Nanobody designs against thiol reductase thioredoxin

The target is thiol reductase thioredoxin, with this sequence: MRRVTIKNFWSYDSDECNIQIPIIKDLEEIFKGRVVFENINAEENKEEVERYGIKEFPTIIVECNGREKERFIGLTQELFLKKAIERALSECQ

The starting nanobody, numbered sequentially from its first residue, is: QVQLQESGGGLVQPGGSLRLSCIASGRTSSITLMGWFRQVPGKERTFVSGIGLRRDKPYYVNSVKGRFTISRDRAKNTVYLQMNSLKPEDTAVYYCAAVELPEFLLYWGQGTQVTVSS

In silico complex, binder last:
Amino acid sequence: MRRVTIKNFWSYDSDECNIQIPIIKDLEEIFKGRVVFENINAEENKEEVERYGIKEFPTIIVECNGREKERFIGLTQELFLKKAIERALSECQ
Amino acid sequence: QVQLQESGGGLVQPGGSLRLSCIASGRTSSITLMGWFRQVPGKERTFVSGIGLRRDKPYYVNSVKGRFTISRDRAKNTVYLQMNSLKPEDTAVYYCAAVELPEFLLYWGQGTQVTVSS
Repeated sequence: MRRVTIKNFWSYDSDECNIQIPIIKDLEEIFKGRVVFENINAEENKEEVERYGIKEFPTIIVECNGREKERFIGLTQELFLKKAIERALSECQ
Repeated sequence: QVQLQESGGGLVQPGGSLRLSCIASGRTSSITLMGWFRQVPGKERTFVSGIGLRRDKPYYVNSVKGRFTISRDRAKNTVYLQMNSLKPEDTAVYYCAAVELPEFLLYWGQGTQVTVSS
């Protein structure tokens, strides 16, 4: 089964992570049942932060079957993320 | 639980000003950011301005910098958006939002219409 995942890496030290939340929540509703959203706290997941090479927050990664397709560094508006998710859903084979 | 009530929307001519207010009530002590998003019918809701409540640090989308100013009154649990030099492209429904991290809790107001037209 093909699986598109959105990983939102966030930190307590970034107000932009707060601003990103309404955008993530809206996308969760739009893609309900088709995309898995994971919110990953950097302070509690240091190994995963290192494995992905995350240096700024928020960082949002779009994956297909665990393989990175796109990466967005910093506050990212809904339209850009929506289009990236749609591309991933179309191309994930 | 948090309730948000917006006010201050209306009809204004290009170049005019409006001041939006958002009053938070209920369990407000855990809110980490309050801010404003706007939506034009048929388009995605977009970030306009926010204020981080830990540091009182303001944030703005580039298209409103220099024209809009966000501020808050701690005693009243109220956030204001002063909107100056309004343009027709600022026409939208403006929603107040409040966020709590790490719980990922999000609250919305019901929205207030801002219309900028000649």

Every structure here is computed, and every statement about binding comes from a prediction about the interface, not from a measurement.

Mutant 1. We begin in the nanobody's CDR3 loop with Pro102Arg, where the proline rests against the target's Trp10 and Tyr12. Predicted affinity increases. The arginine keeps only Tyr12, which the neighboring binder residue Leu101 now reaches too. Removing the proline may let the loop settle differently, though the contacts alone do not explain the gain. This becomes the working design.

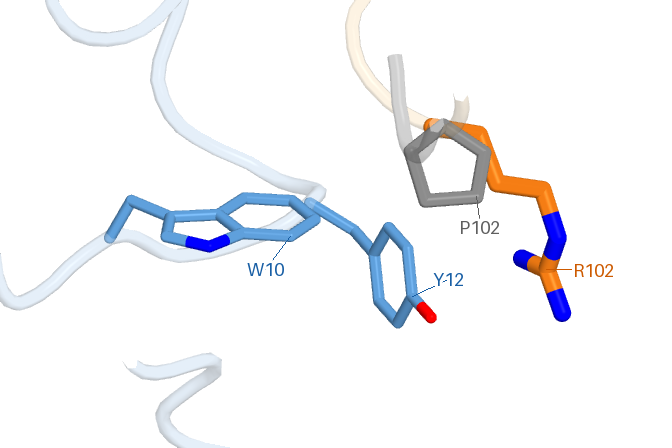
Pro102Arg beside Trp10 and Tyr12, with the old side chain gray, the new one orange and target residues blue. Here and below, any dashes link polar atoms that lie close in one sampled model; only those that persist from model to model count as bonds in the text.

Mutant 2. Next is Tyr59Phe, in CDR2. The tyrosine lies against Asp15, Glu16 and Ile19 on a target helix and forms a hydrogen bond to Asp15. The mutant scores below the working design. Phenylalanine meets the same residues but has no hydroxyl, so the likely cost is a hydrogen bond lost with nothing in return.

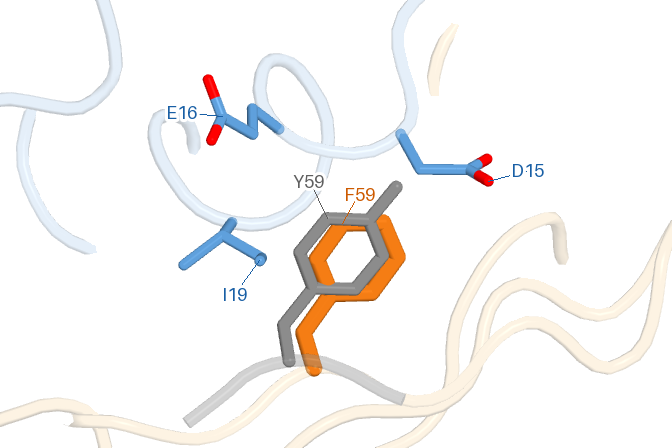
Tyr59Phe with the target's Asp15, Glu16 and Ile19.

Mutant 3. In CDR1 we have Thr32Asn, replacing a threonine that is hydrogen-bonded to the target's Asn18. The calculation strongly disfavors it. Asparagine only grazes Asn18, and the binder's Arg54 and Arg55 lose their bonds to the target's Asp13. Being polar is apparently not enough here, since a hydrogen bond also needs suitable distance and direction.

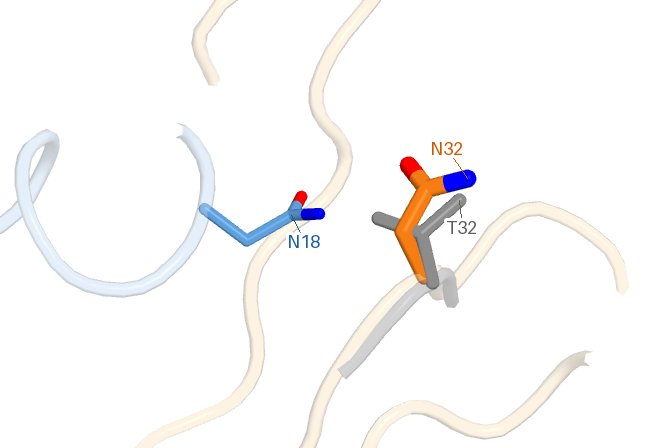
Thr32Asn with the target's Asn18.

Mutant 4. Now two edits come together, Leu33Ala and Tyr59Lys. The CDR1 leucine covers the target's Asn18 and Ile19, while the tyrosine bonds to Asp15 and touches Glu16 and Ile19. Predicted affinity is lower. Alanine no longer reaches Ile19. Lysine leaves Asp15, forms a salt bridge with Glu16, and touches the target's Ile19 and Leu75. The new charge pair seems not to repay the losses, but we cannot divide the cost between the edits.

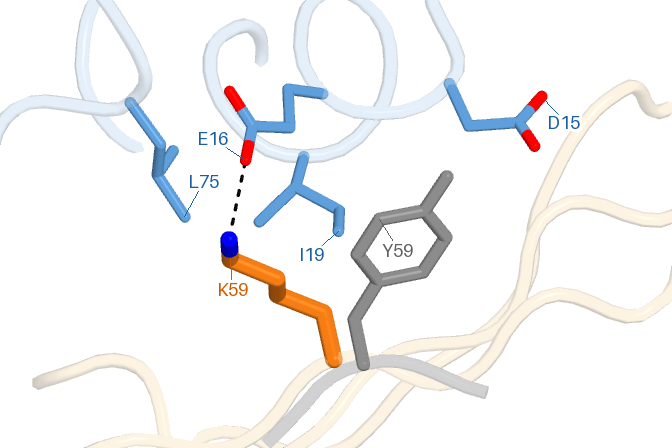
Tyr59Lys with the target's Asp15, Glu16, Ile19 and Leu75.

Mutant 5. Back in CDR3, Leu101Phe replaces a leucine nestled among the target's Trp10, Tyr12, Cys17, Asn18 and Ile21. Predicted affinity is about the same. The ring keeps those partners and adds Ser11, while other contacts come and go across the interface. The site seems to accept a larger hydrophobic group without rewarding it, and we keep leucine.

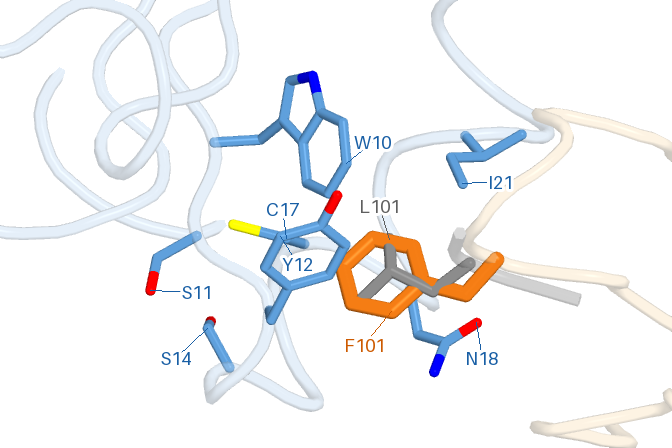
Leu101Phe among the target's Trp10, Ser11, Tyr12, Cys17, Asn18 and Ile21.

Mutant 6. Here Val99Asp is paired with Phe104Ile, both in CDR3. The valine touches the target's Asn18, Ile21 and Pro22. The phenylalanine sits against Trp10, Ile21 and Asn39, with a backbone hydrogen bond to Lys25. By the model, this mutant is far less likely to bind. It cannot be placed reliably on the target, so there are no new contacts to read. A charge forced against nonpolar residues is a plausible cause, although the isoleucine may contribute.

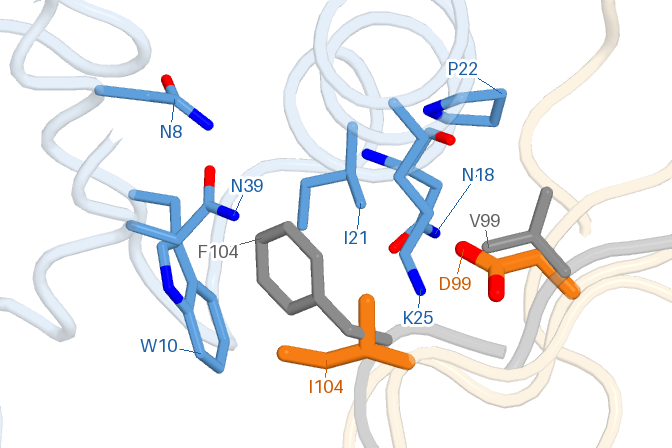
Val99Asp and Phe104Ile with the target's Trp10, Asn18, Ile21, Pro22, Lys25 and Asn39.

Mutant 7. This one combines Tyr59Phe with Leu106Ile. The tyrosine is the hydrogen-bond partner of the target's Asp15, and the CDR3 leucine leans on the target's Pro22 and Lys25. Predicted affinity decreases. Isoleucine keeps both of the leucine's partners, while phenylalanine again gives up the hydrogen bond. Tyr59Phe was disfavored alone, so it could account for this result.

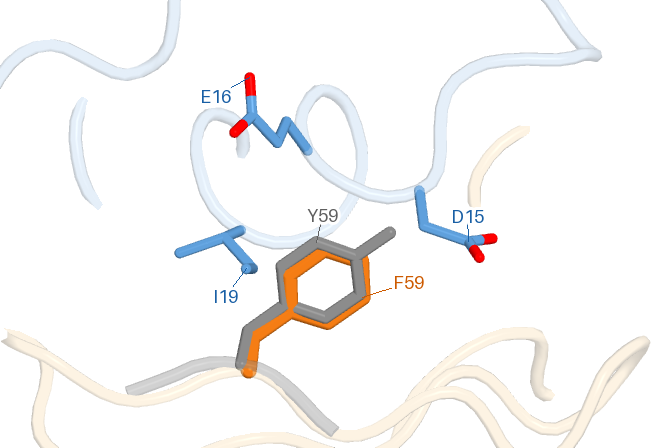
Tyr59Phe with the target's Asp15, Glu16 and Ile19.

Mutant 8. Consider Phe104Asp, which removes the ring lying against the target's Trp10, Ile21 and Asn39. This edit is disfavored by the calculation. Aspartate makes a salt bridge with the target's Lys25 but abandons the ring's contacts, and the binder's CDR2 loses its bonds to Asp13. Covering this largely nonpolar patch is probably worth more than the charge pair.

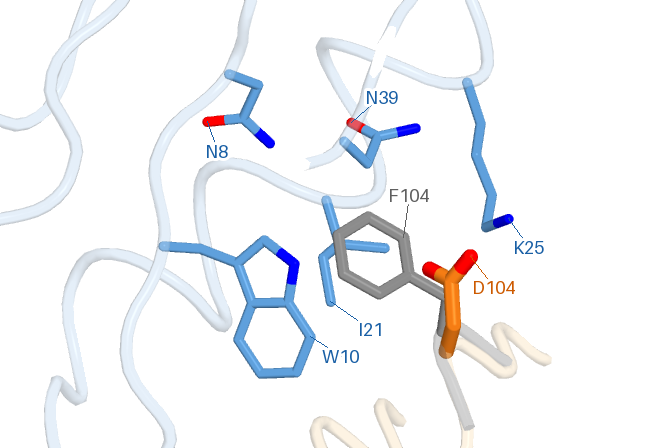
Phe104Asp with the target's Trp10, Ile21, Lys25 and Asn39.

Mutant 9. We now take Leu33Ala with Arg102Leu. The original leucine touches the target's Asn18 and Ile19, and the arginine touches Tyr12. The pair scores below the working design. Leu102 retains Tyr12, but Ala33 falls short of Ile19, and the binder's Tyr59 loses its hydrogen bond to Asp15. Both mutants carrying Ala33 have been disfavored, which suggests that bulk matters there, though neither isolates it.

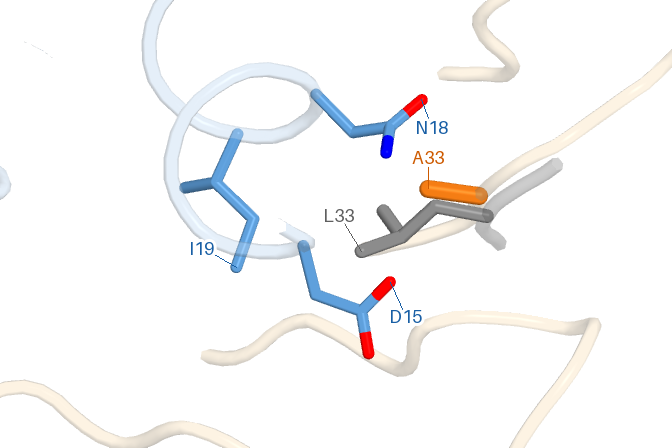
Leu33Ala with the target's Asp15, Asn18 and Ile19.

Mutant 10. Arg102Glu reverses the charge of the side chain lying along the target's Tyr12. The calculation shows no clear preference. Glutamate makes the same contact, so the earlier gain at this position probably does not depend on positive charge. Arginine stays.

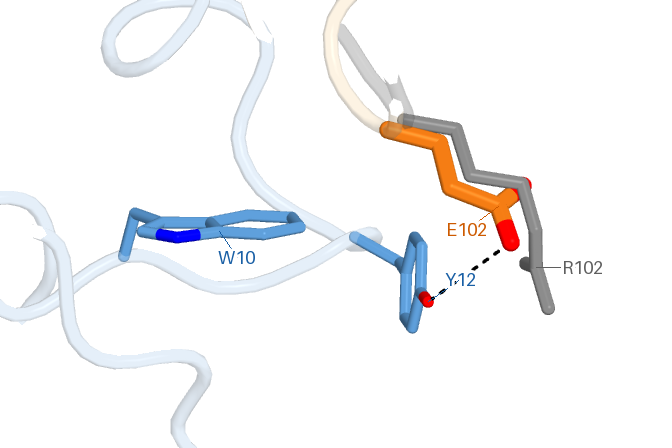
Arg102Glu with the target's Trp10 and Tyr12.

Mutant 11. The edits are Gly52Ile and Phe104Leu. The CDR2 glycine hardly reaches the target's Asp15, while the phenylalanine covers Trp10, Ile21 and Asn39 and bonds through the backbone to Lys25. This mutant is favored by the calculation. Ile52 meets Asp15 and Asn18, and Leu104 preserves the ring's contacts. The binder's Arg45 gains a salt bridge to the target's Asp26, although the bonds to Asp13 disappear. Filling the space beside the helix may help, but neither edit is tested alone. Both enter the working design.

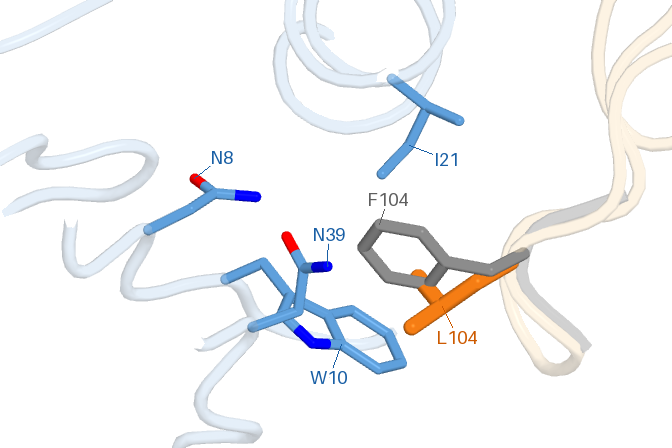
Phe104Leu with the target's Trp10, Ile21 and Asn39.

Mutant 12. At the same positions we try Ile52Tyr and Leu104Glu. The isoleucine touches the target's Asp15 and Asn18, and the leucine touches Trp10, Ile21 and Asn39. Predicted affinity is much lower. Tyrosine keeps the isoleucine's partners. Glutamate holds Trp10 and the backbone bond to Lys25 but loses Ile21 and Asn39, and the salt bridge from the binder's Arg45 goes too. An acid again seems a poor match for this patch, though the bulky tyrosine may share the cost.

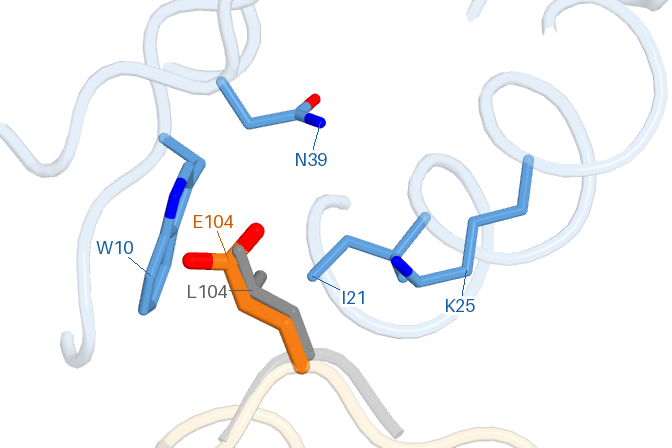
Leu104Glu with the target's Trp10, Ile21, Lys25 and Asn39.

Mutant 13. Lys57His changes a CDR2 residue that only brushes the target's Asp15. The mutant scores about level with the working design. Histidine is just as marginal a contact, so little seems to be at stake in this swap. We retain lysine.

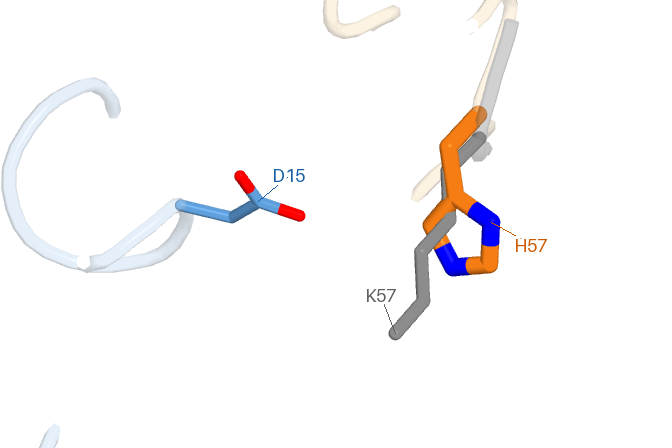
Lys57His with the target's Asp15.

Mutant 14. Next come Leu33Thr and Leu104Ile. The first leucine meets the target's Asn18 and Ile19, and the second meets Trp10, Ile21 and Asn39, with its backbone bond to Lys25. Predicted affinity decreases sharply. Threonine gains a hydrogen bond to Asn18 but loses Ile19, and isoleucine loses Asn39 and the Lys25 bond. The binder's Tyr59 also stops bonding to Asp15. Both new side chains branch close to the backbone, which may fit less well than leucine, but their effects cannot be separated.

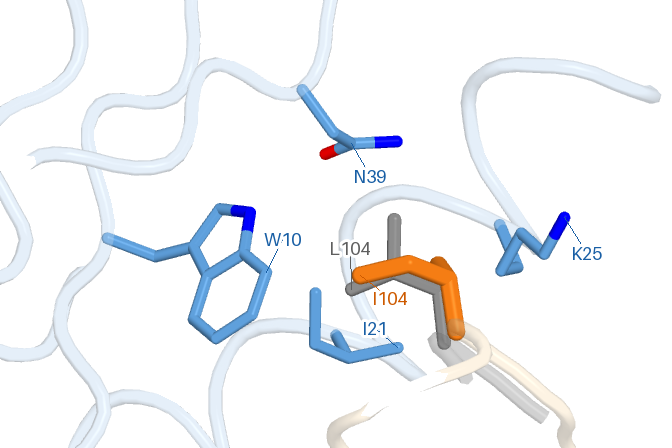
Leu104Ile with the target's Trp10, Ile21, Lys25 and Asn39.

Mutant 15. This mutant carries Leu33Glu and Val99Asp. The leucine lies against the target's Asn18 and Ile19, and the valine against Ile21 and Pro22. The pair is strongly disfavored by the calculation, which finds no dependable arrangement for the complex. Burying acids against this helix probably costs them their water without supplying a partner. Asp99 appears in both mutants that could not be placed, but never alone.

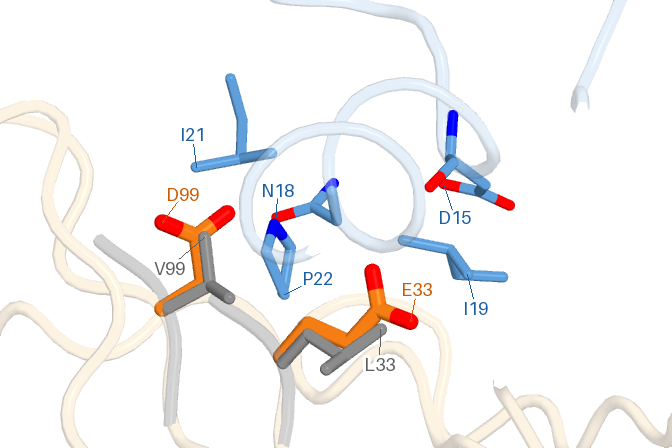
Val99Asp and Leu33Glu, laid onto the earlier design's pose, with the target's Asp15, Asn18, Ile19, Ile21 and Pro22.

Mutant 16. With Thr32Gln we revisit the threonine that bonds to the target's Asn18. The mutant scores far below the working design. Glutamine scarcely meets Asn18, and the binder's Leu101 slips away from the target's Cys17. Both amides miss the hydrogen bond, suggesting that threonine's short reach and hydroxyl suit this spot.

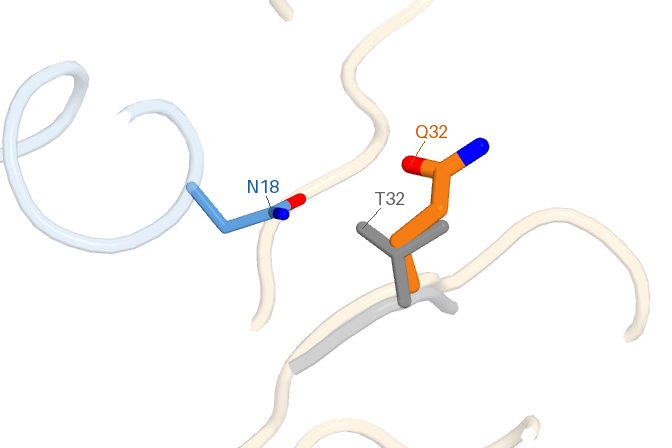
Thr32Gln with the target's Asn18.

Mutant 17. Now Thr32Asn accompanies Tyr59Arg. The threonine bonds to the target's Asn18, and the tyrosine bonds to Asp15 and touches Ile19. The model makes binding much less likely. Arginine forms a salt bridge with Asp15 and keeps Ile19, but asparagine again misses the bond to Asn18, and CDR3 loses contacts with the target's Cys17 and Tyr12. Thr32Asn was very costly alone, so we learn only that arginine does not rescue it.

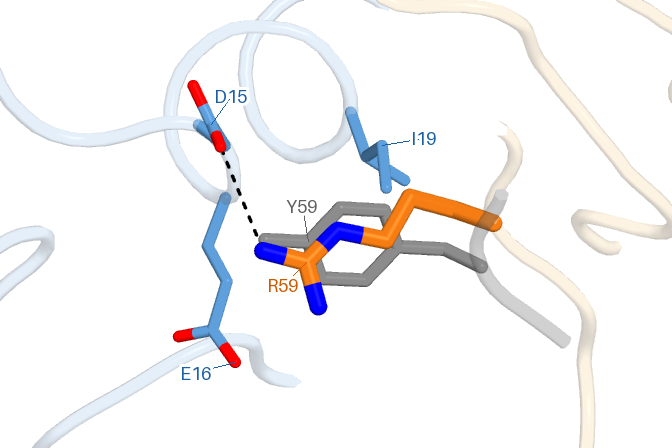
Tyr59Arg with the target's Asp15, Glu16 and Ile19.

Mutant 18. Tyr59Trp enlarges the ring that touches the target's Ile19 and bonds to Asp15. Predicted affinity is essentially unchanged. Tryptophan loses the hydrogen bond but spans Asp15, Glu16 and Ile19. Its broader surface may compensate in a way that phenylalanine's cannot, so the bond appears replaceable. Tyrosine remains.

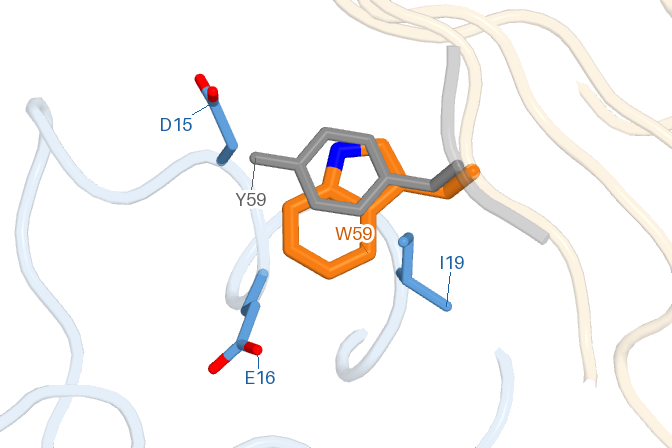
Tyr59Trp with the target's Asp15, Glu16 and Ile19.

Mutant 19. Leu106Val shortens the CDR3 side chain resting on the target's Pro22 and Lys25. Predicted affinity is higher. Valine keeps Pro22 and trades Lys25 for Ile21, which the binder's Val99 no longer touches. The compact side chain may sit more snugly on this nonpolar part of the helix. We carry the edit forward.

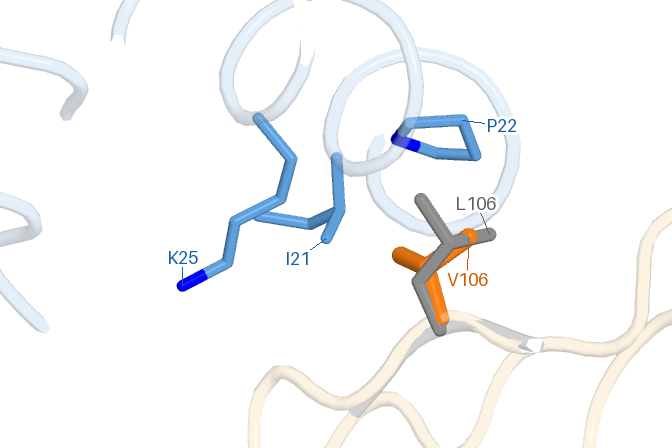
Leu106Val with the target's Ile21, Pro22 and Lys25.

That makes mutant 19 the best design overall. It carries Gly52Ile, Pro102Arg, Phe104Leu and Leu106Val, scores far above the starting nanobody, and has a confidently predicted interface.

Its sequence is: QVQLQESGGGLVQPGGSLRLSCIASGRTSSITLMGWFRQVPGKERTFVSGIILRRDKPYYVNSVKGRFTISRDRAKNTVYLQMNSLKPEDTAVYYCAAVELRELLVYWGQGTQVTVSS

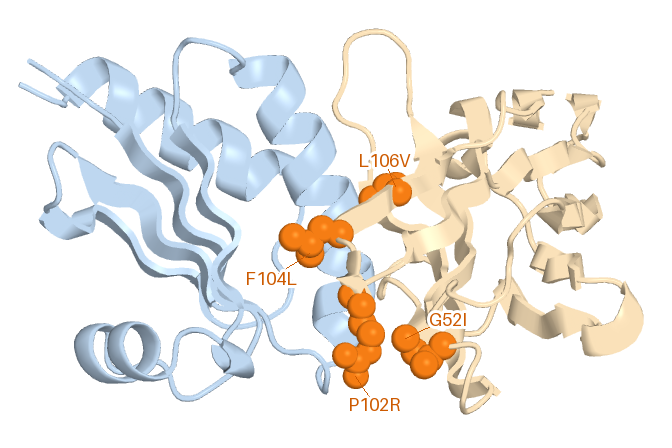
The final complex, with the target pale blue, the binder pale orange and side chains that differ from the start as orange spheres.

So what does this target want? The predictions favor hydrophobic cover over its Trp10, Ile21 and Pro22, supplied from CDR3 by Val99, leucine or phenylalanine at 101, Leu104 and a compact Val106. Binder position 102, beside the target's Tyr12, takes arginine or glutamate about equally well, and arginine is favored over proline.

Around the target's Asp15, Asn18 and Ile19, the predictions favor Thr32 for its hydrogen bond and tyrosine or tryptophan at 59. They also lean toward Leu33 and Ile52, though those positions change only alongside others. The binder's framework completes the modelled interface without being tested: Phe37 and Trp108 meet the target's Pro22, Phe47 meets Ile19, and Glu44 and Arg45 pair with Lys82 and Asp26.

The predictions argue against amides at binder position 32, phenylalanine at 59 and aspartate at 104. On the weaker evidence of paired edits, they also discourage acids at 99, small or charged residues at 33, and glutamate or isoleucine at 104. In these models, a new salt bridge does not make up for leaving the target's nonpolar surface uncovered.